# Fitting a nanobody to acyl carrier protein

The surface this nanobody covers on bacterial acyl carrier protein is mostly helical, a patch of hydrophobic side chains accompanied by several acidic ones. The binder reaches it mainly through two loops, CDR2 and CDR3.

The target sequence is: MTPQDIREEILDILSDIAPDDDLSELQDDKSFREQMELDSMDFLDIVMELRKRHRIQIPEEDYPNLASMNSTVEYLEPRMKDIQKV

The starting nanobody is: QVQLQESGGGLVQAGGSLRLSCTTSGFTSSNYIMSWFRQAPGEEREFVGEILPILDLTRYADSVKGRFTISRDNAKNTFYLQMNSLKTEDTAVYYCARISIEDRYSGSLSLYDPWGQGTQVTVSS

Each step makes one or more substitutions in the template, meaning the best design so far. Residues are numbered sequentially along each chain, not by an antibody scheme. All structures and binding effects here are computed predictions, not experimental findings.

Step 1. I101P replaces a CDR3 isoleucine that rests against target L44, E60 and Y63. Swapped into the template, it is predicted to impair binding severely, and it is dropped. The variant has no reliable bound structure, so contacts cannot explain the loss. Proline shortens the side chain and restricts the backbone, which this particular template may not accommodate.

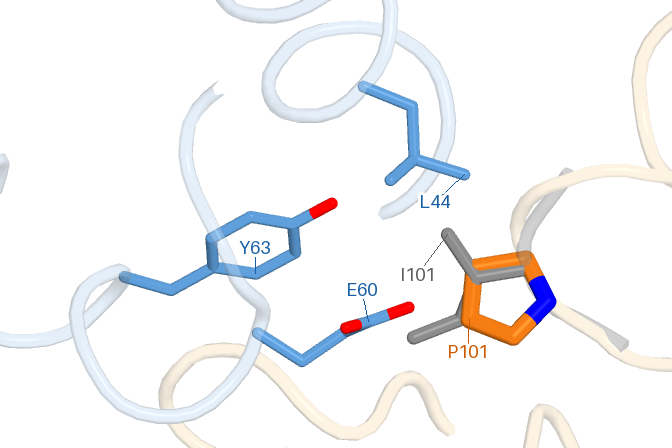
I101P is overlaid on the earlier pose, with the old side chain in gray, the new one in orange and target L44, E60 and Y63 in blue. These views use one predicted model apiece and draw its polar contacts as dashes; the description keeps to bonds found in a majority of the models.

Step 2. E50T changes a CDR2 glutamate that touches target S40 and forms a hydrogen bond with it. The variant is expected to lose much of its affinity, so the template stays. No convincing binding arrangement emerges. Threonine can form hydrogen bonds too, but it is uncharged and probably too short to reach the serine.

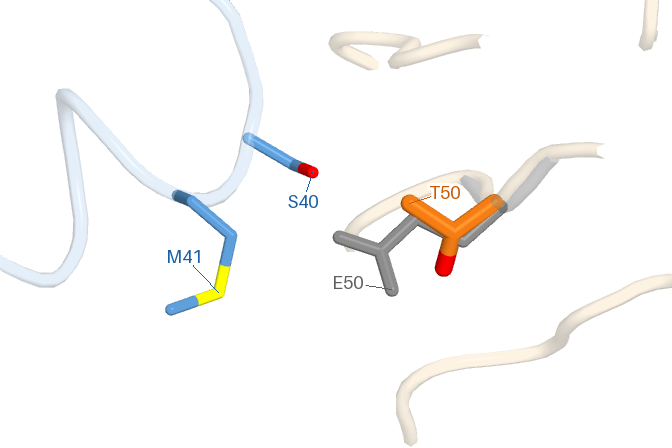
E50T is overlaid on the earlier pose beside target S40 and M41.

Step 3. I101R puts a long, positive side chain in place of the isoleucine that meets target L44, E60 and Y63. If it is introduced, predicted binding weakens sharply, and the template is retained. The variant cannot be placed with confidence. An acidic neighbor might seem inviting, but arginine may be hard to fit against the target's leucine and tyrosine.

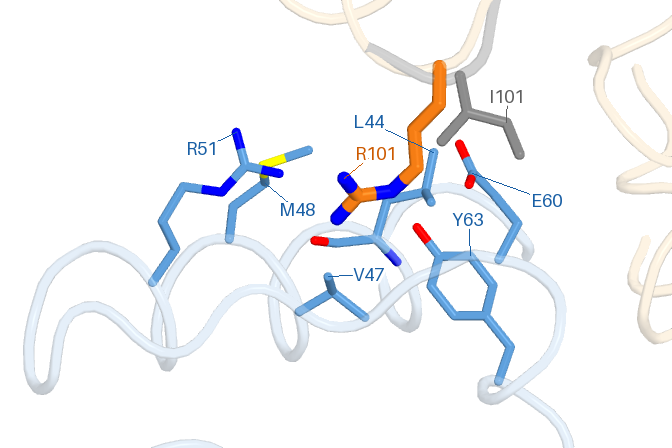
I101R is overlaid on the earlier pose among target L44, V47, M48, R51, E60 and Y63.

Step 4. L52I alters a CDR2 leucine that only grazes target S40, F43 and L44. This variant of the binder loses a great deal of predicted affinity and is set aside. Its position on the target is uncertain. Isoleucine is the same size as leucine but branches closer to the backbone, which suggests that shape matters here.

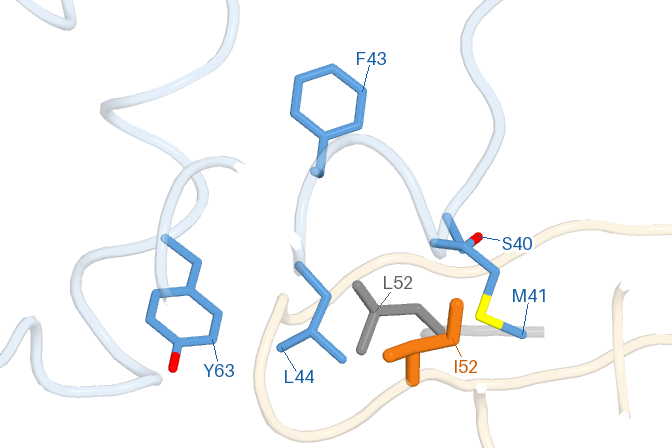
L52I is shown with target S40, M41, F43, L44 and Y63.

Step 5. E50Y, I101N and R104M come together. In the template, E50 hydrogen-bonds to target S40, I101 meets target L44, E60 and Y63, and R104 in CDR3 lies against target M41. In modelled binding, the variant is badly impaired, and none of the three is kept. There is no dependable complex to inspect. Bulk at 50, polarity at 101 or lost charge at 104 could each contribute.

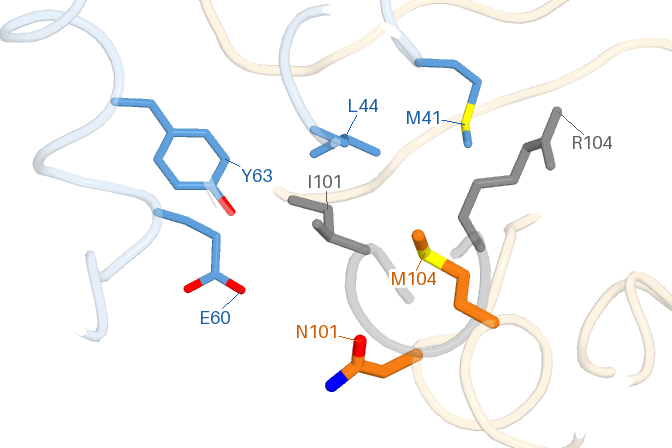
I101N and R104M are overlaid on the earlier pose near target M41, L44, E60 and Y63.

Step 6. S30D and N31V change two CDR1 residues with no stable target contact, while L52M replaces the leucine that brushes target S40, F43 and L44. With all three, the binder is predicted to outperform the template, and it becomes the new one. M52 now packs against those three residues, and binder R104 adds a contact with target L44. D30 and V31 make no lasting contact. Flexible methionine may settle better into the hydrophobic patch, but this step cannot separate its effect from the CDR1 changes.

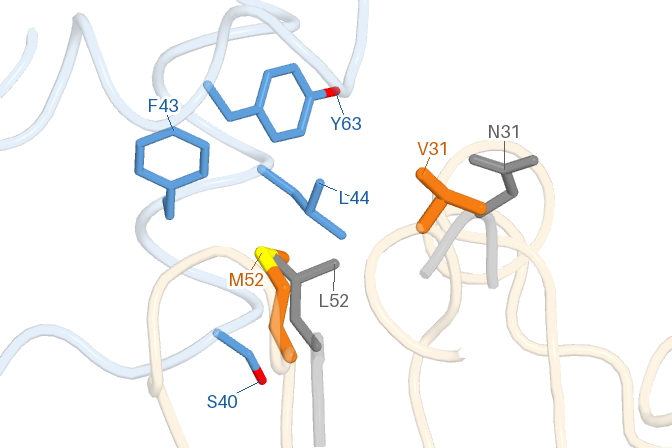
L52M and N31V are shown with target S40, F43, L44 and Y63.

Step 7. M52I, I54P and T58I all fall in CDR2. M52 sits against target S40, F43 and L44, I54 touches target E61 and P64, and T58 shares a backbone-to-backbone hydrogen bond with target S40. Placed in the template, the trio greatly impairs computed binding and is discarded. No trustworthy pose results. Isoleucine at 52 is a suspect after step 4, though proline at 54 could also distort the loop.

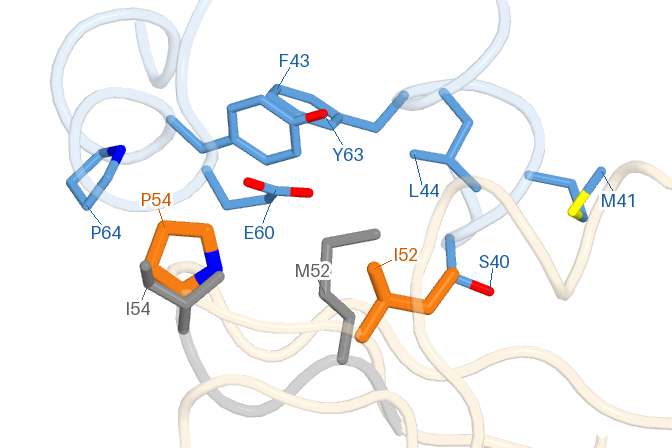
M52I and I54P are overlaid on the earlier pose near target residues including S40, F43, L44, Y63 and P64.

Step 8. E50A trims the glutamate that hydrogen-bonds to target S40 down to a methyl group. The prediction is that this variant will lose affinity heavily, so E50 stays. How it would sit on the target is unresolved. Alanine's side chain cannot form the bond, and together with the threonine result this points to a need for glutamate's reach and carboxylate.

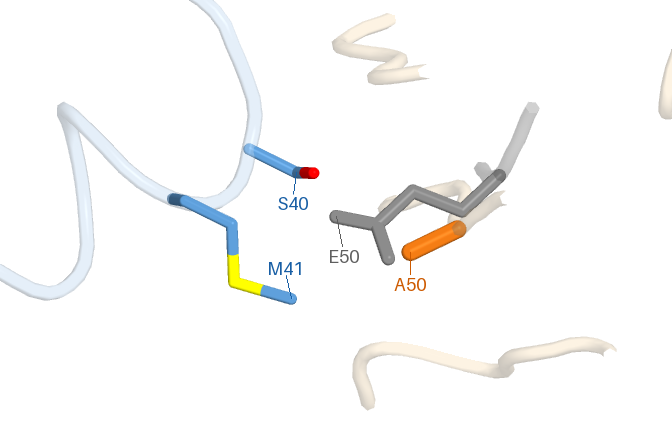
E50A is shown with target S40 and M41.

Step 9. I101P is tried again, now alongside D30, V31 and M52, with the isoleucine still touching target L44, E60 and Y63. When it is introduced here, predicted binding improves, and P101 joins the template. Proline keeps the contacts with E60 and Y63 and gives up L44, while neighboring binder E102 gains a salt bridge to target R51. The ring may hold CDR3 in a shape that favors this pairing. Given the large loss in step 1, the benefit evidently depends on one or more of the substitutions from step 6.

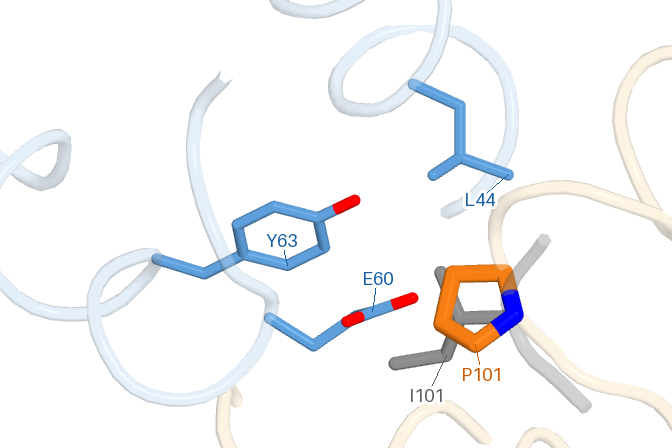
I101P is shown with target L44, E60 and Y63.

Step 10. R104W puts a large aromatic group where arginine lies along target M41 and L44. The variant loses much of its predicted affinity and is not carried forward. Tryptophan touches the same two residues, but binder R59 loses its salt bridge to target D39. The rigid ring may disturb the nearby interface, and removing a positive charge could be costly against such an acidic target.

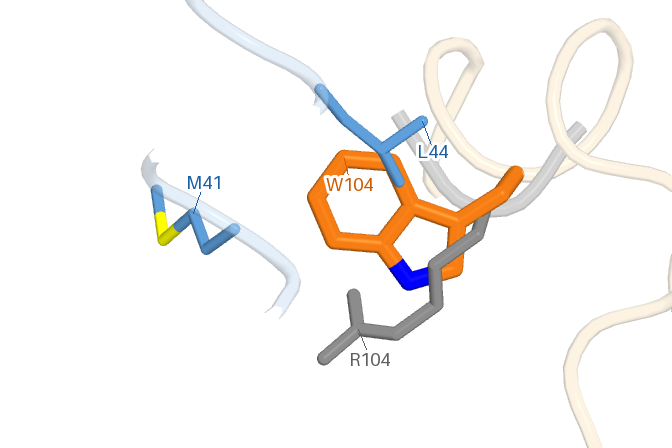
R104W is shown with target M41 and L44.

Step 11. T58I, on its own this time, replaces the threonine whose backbone bonds to that of target S40. As far as predicted binding goes, the variant is essentially unchanged, and the template keeps T58. Isoleucine only skims target D39 and S40, and the hydrogen bond is no longer seen. That bond therefore seems dispensable here, and the loss in step 7 more likely came from the other substitutions.

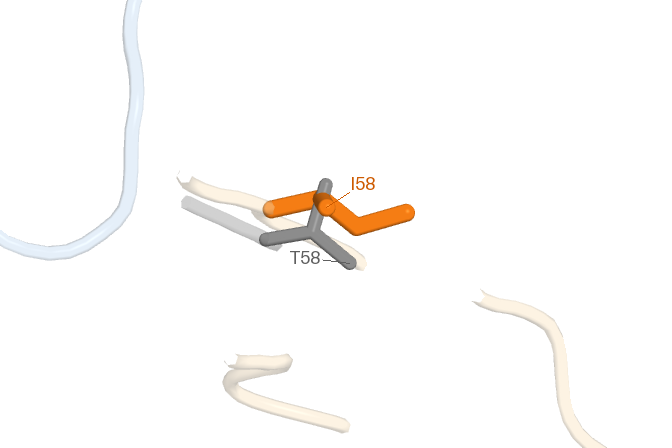
T58I is shown with no target residue close enough to be drawn.

Step 12. L55M lengthens a CDR2 side chain that contacts target F43, Y63 and P64. With this substitution, the binder outperforms the template in computed binding and takes its place. Methionine keeps all three contacts and also reaches target A67, while binder I54 picks up target Y63. The longer, unbranched chain probably covers more of this hydrophobic surface without crowding it.

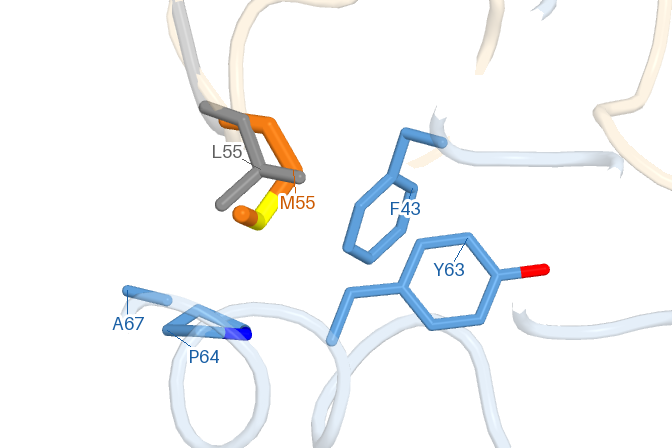
L55M is shown with target F43, Y63, P64 and A67.

Step 13. V31T, M55L and S108D span all three binding loops. V31 by now touches target E60, M55 covers target F43, Y63, P64 and A67, and S108 has no consistent contact. Swapped into the template, the set impairs predicted binding and is rejected. T31 still touches E60, and D108 finds no steady partner. L55 makes a backbone hydrogen bond to target R33 but no longer reaches A67, and binder D56 stops packing against R33. Undoing step 12 is a plausible cause, although the other two substitutions may contribute.

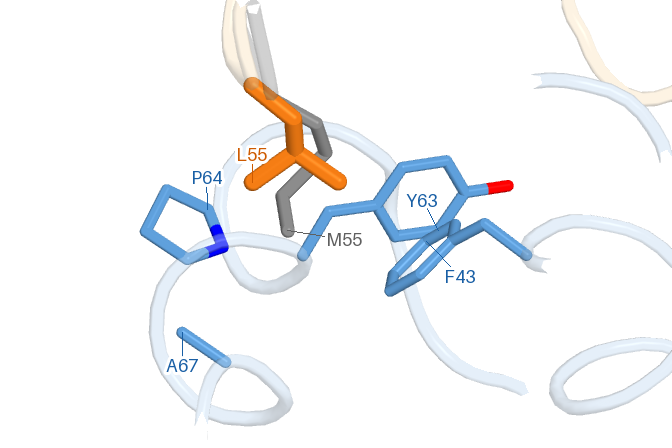
M55L is shown with target F43, Y63, P64 and A67.

Step 14. M52L restores the original leucine where methionine now contacts target S40, F43, L44 and Y63. The variant is expected to keep about the affinity of the template, which retains M52. Leucine holds on to F43 and Y63. Binder P101 gains a contact with target L44 as binder Y105 loses one, and binder D56 no longer packs against target R33. Either residue seems to serve in this setting, which cautions against crediting step 6 to methionine alone.

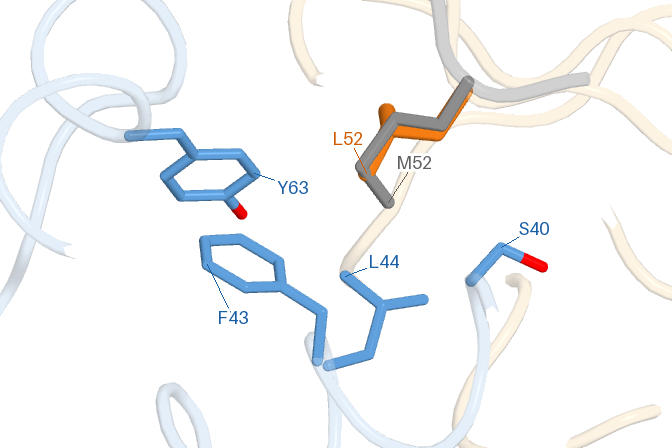
M52L is shown with target S40, F43, L44 and Y63.

Step 15. E102G removes a CDR3 side chain that leans on target M48 and forms the salt bridge with target R51. If it is introduced, modelled binding stays about the same, and the template keeps E102. Glycine makes only glancing contact with target M48 and E60. The bridge may be worth little, as is common when water competes for the charges, so it is unlikely to be the whole explanation for step 9.

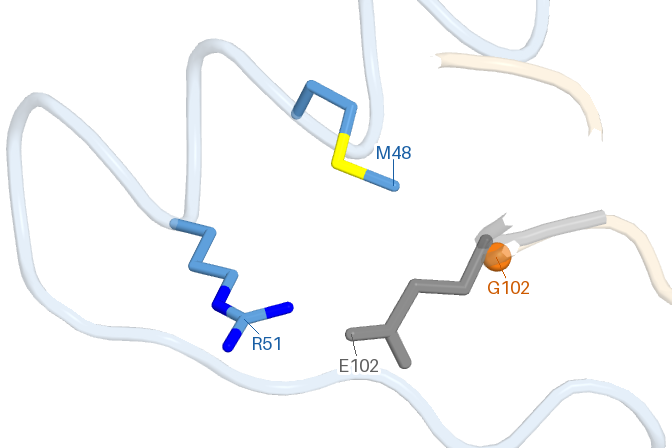
E102G is shown with target M48 and R51.

Step 16. T58Q brings a longer polar side chain to the position that pairs with the backbone of target S40. This variant roughly keeps its predicted affinity, and the template is left as it is. Glutamine makes the same backbone hydrogen bond. With threonine, isoleucine and glutamine performing alike, the side chain at 58 appears to matter little.

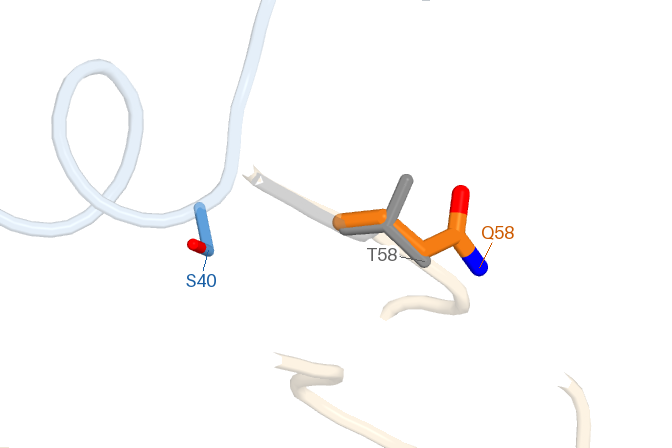
T58Q is shown with target S40.

Step 17. P101T, R104E and Y105W all change CDR3. P101 contacts target E60 and Y63, R104 contacts target M41 and L44, and Y105 contacts target L44, D45 and M48. In predicted binding, the variant is severely impaired, so the template stands. T101 scarcely reaches E60, E104 has no stable contact, and W105 keeps only L44. Binder E102 gains a backbone hydrogen bond to target E60, but binder M52 loses target S40 and binder R59 loses its bridge to target D39. Repulsion between E104 and the acidic surface is one possibility, though no single substitution can be blamed.

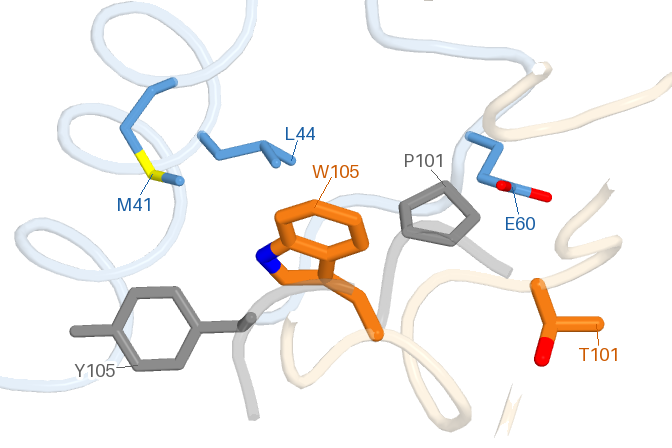
Y105W and P101T are shown with target M41, L44 and E60, with the old binder overlaid on the new pose.

The best design overall is the template from step 12. It carries S30D, N31V, L52M, L55M and I101P, and it is predicted to bind far better than the starting nanobody, with a confidently modelled interface.

Its sequence is: QVQLQESGGGLVQAGGSLRLSCTTSGFTSDVYIMSWFRQAPGEEREFVGEIMPIMDLTRYADSVKGRFTISRDNAKNTFYLQMNSLKTEDTAVYYCARISPEDRYSGSLSLYDPWGQGTQVTVSS

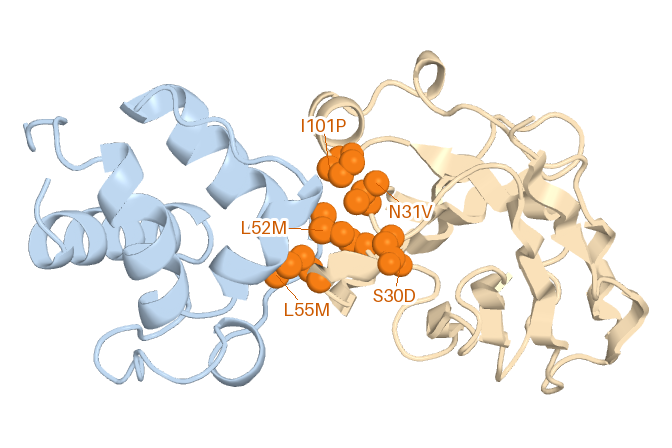
The whole final complex is shown with the target in pale blue, the binder in pale orange and the side chains that differ from the start as orange spheres.

So what does this target want from a binder? The predictions favor hydrophobic CDR2 side chains at 52, 54, 55 and 57, spread over target F43, L44, Y63 and P64. Methionine is preferred to leucine at binder 55, where it extends to target A67. Binder 52 accepts methionine or leucine, while both designs with isoleucine there fare poorly. In CDR3, proline at 101 is favored against target E60 and Y63, but only in the template that already has D30, V31 and M52.

Around that core, the predictions favor keeping binder E50 for its hydrogen bond to target S40, and binder R104 along target M41 and L44. Binder D56 and R59 form salt bridges with target R33 and D39 respectively, and binder Y105 covers target L44, D45 and M48, although none of these three, nor binder I54 or L57, is tested alone. Binder positions 58 and 102 tolerate the replacements tried. The changes to avoid are short side chains at 50, isoleucine at 52, arginine at 101 and tryptophan at 104, bearing in mind that a substitution's predicted effect can reverse as the rest of the binder changes.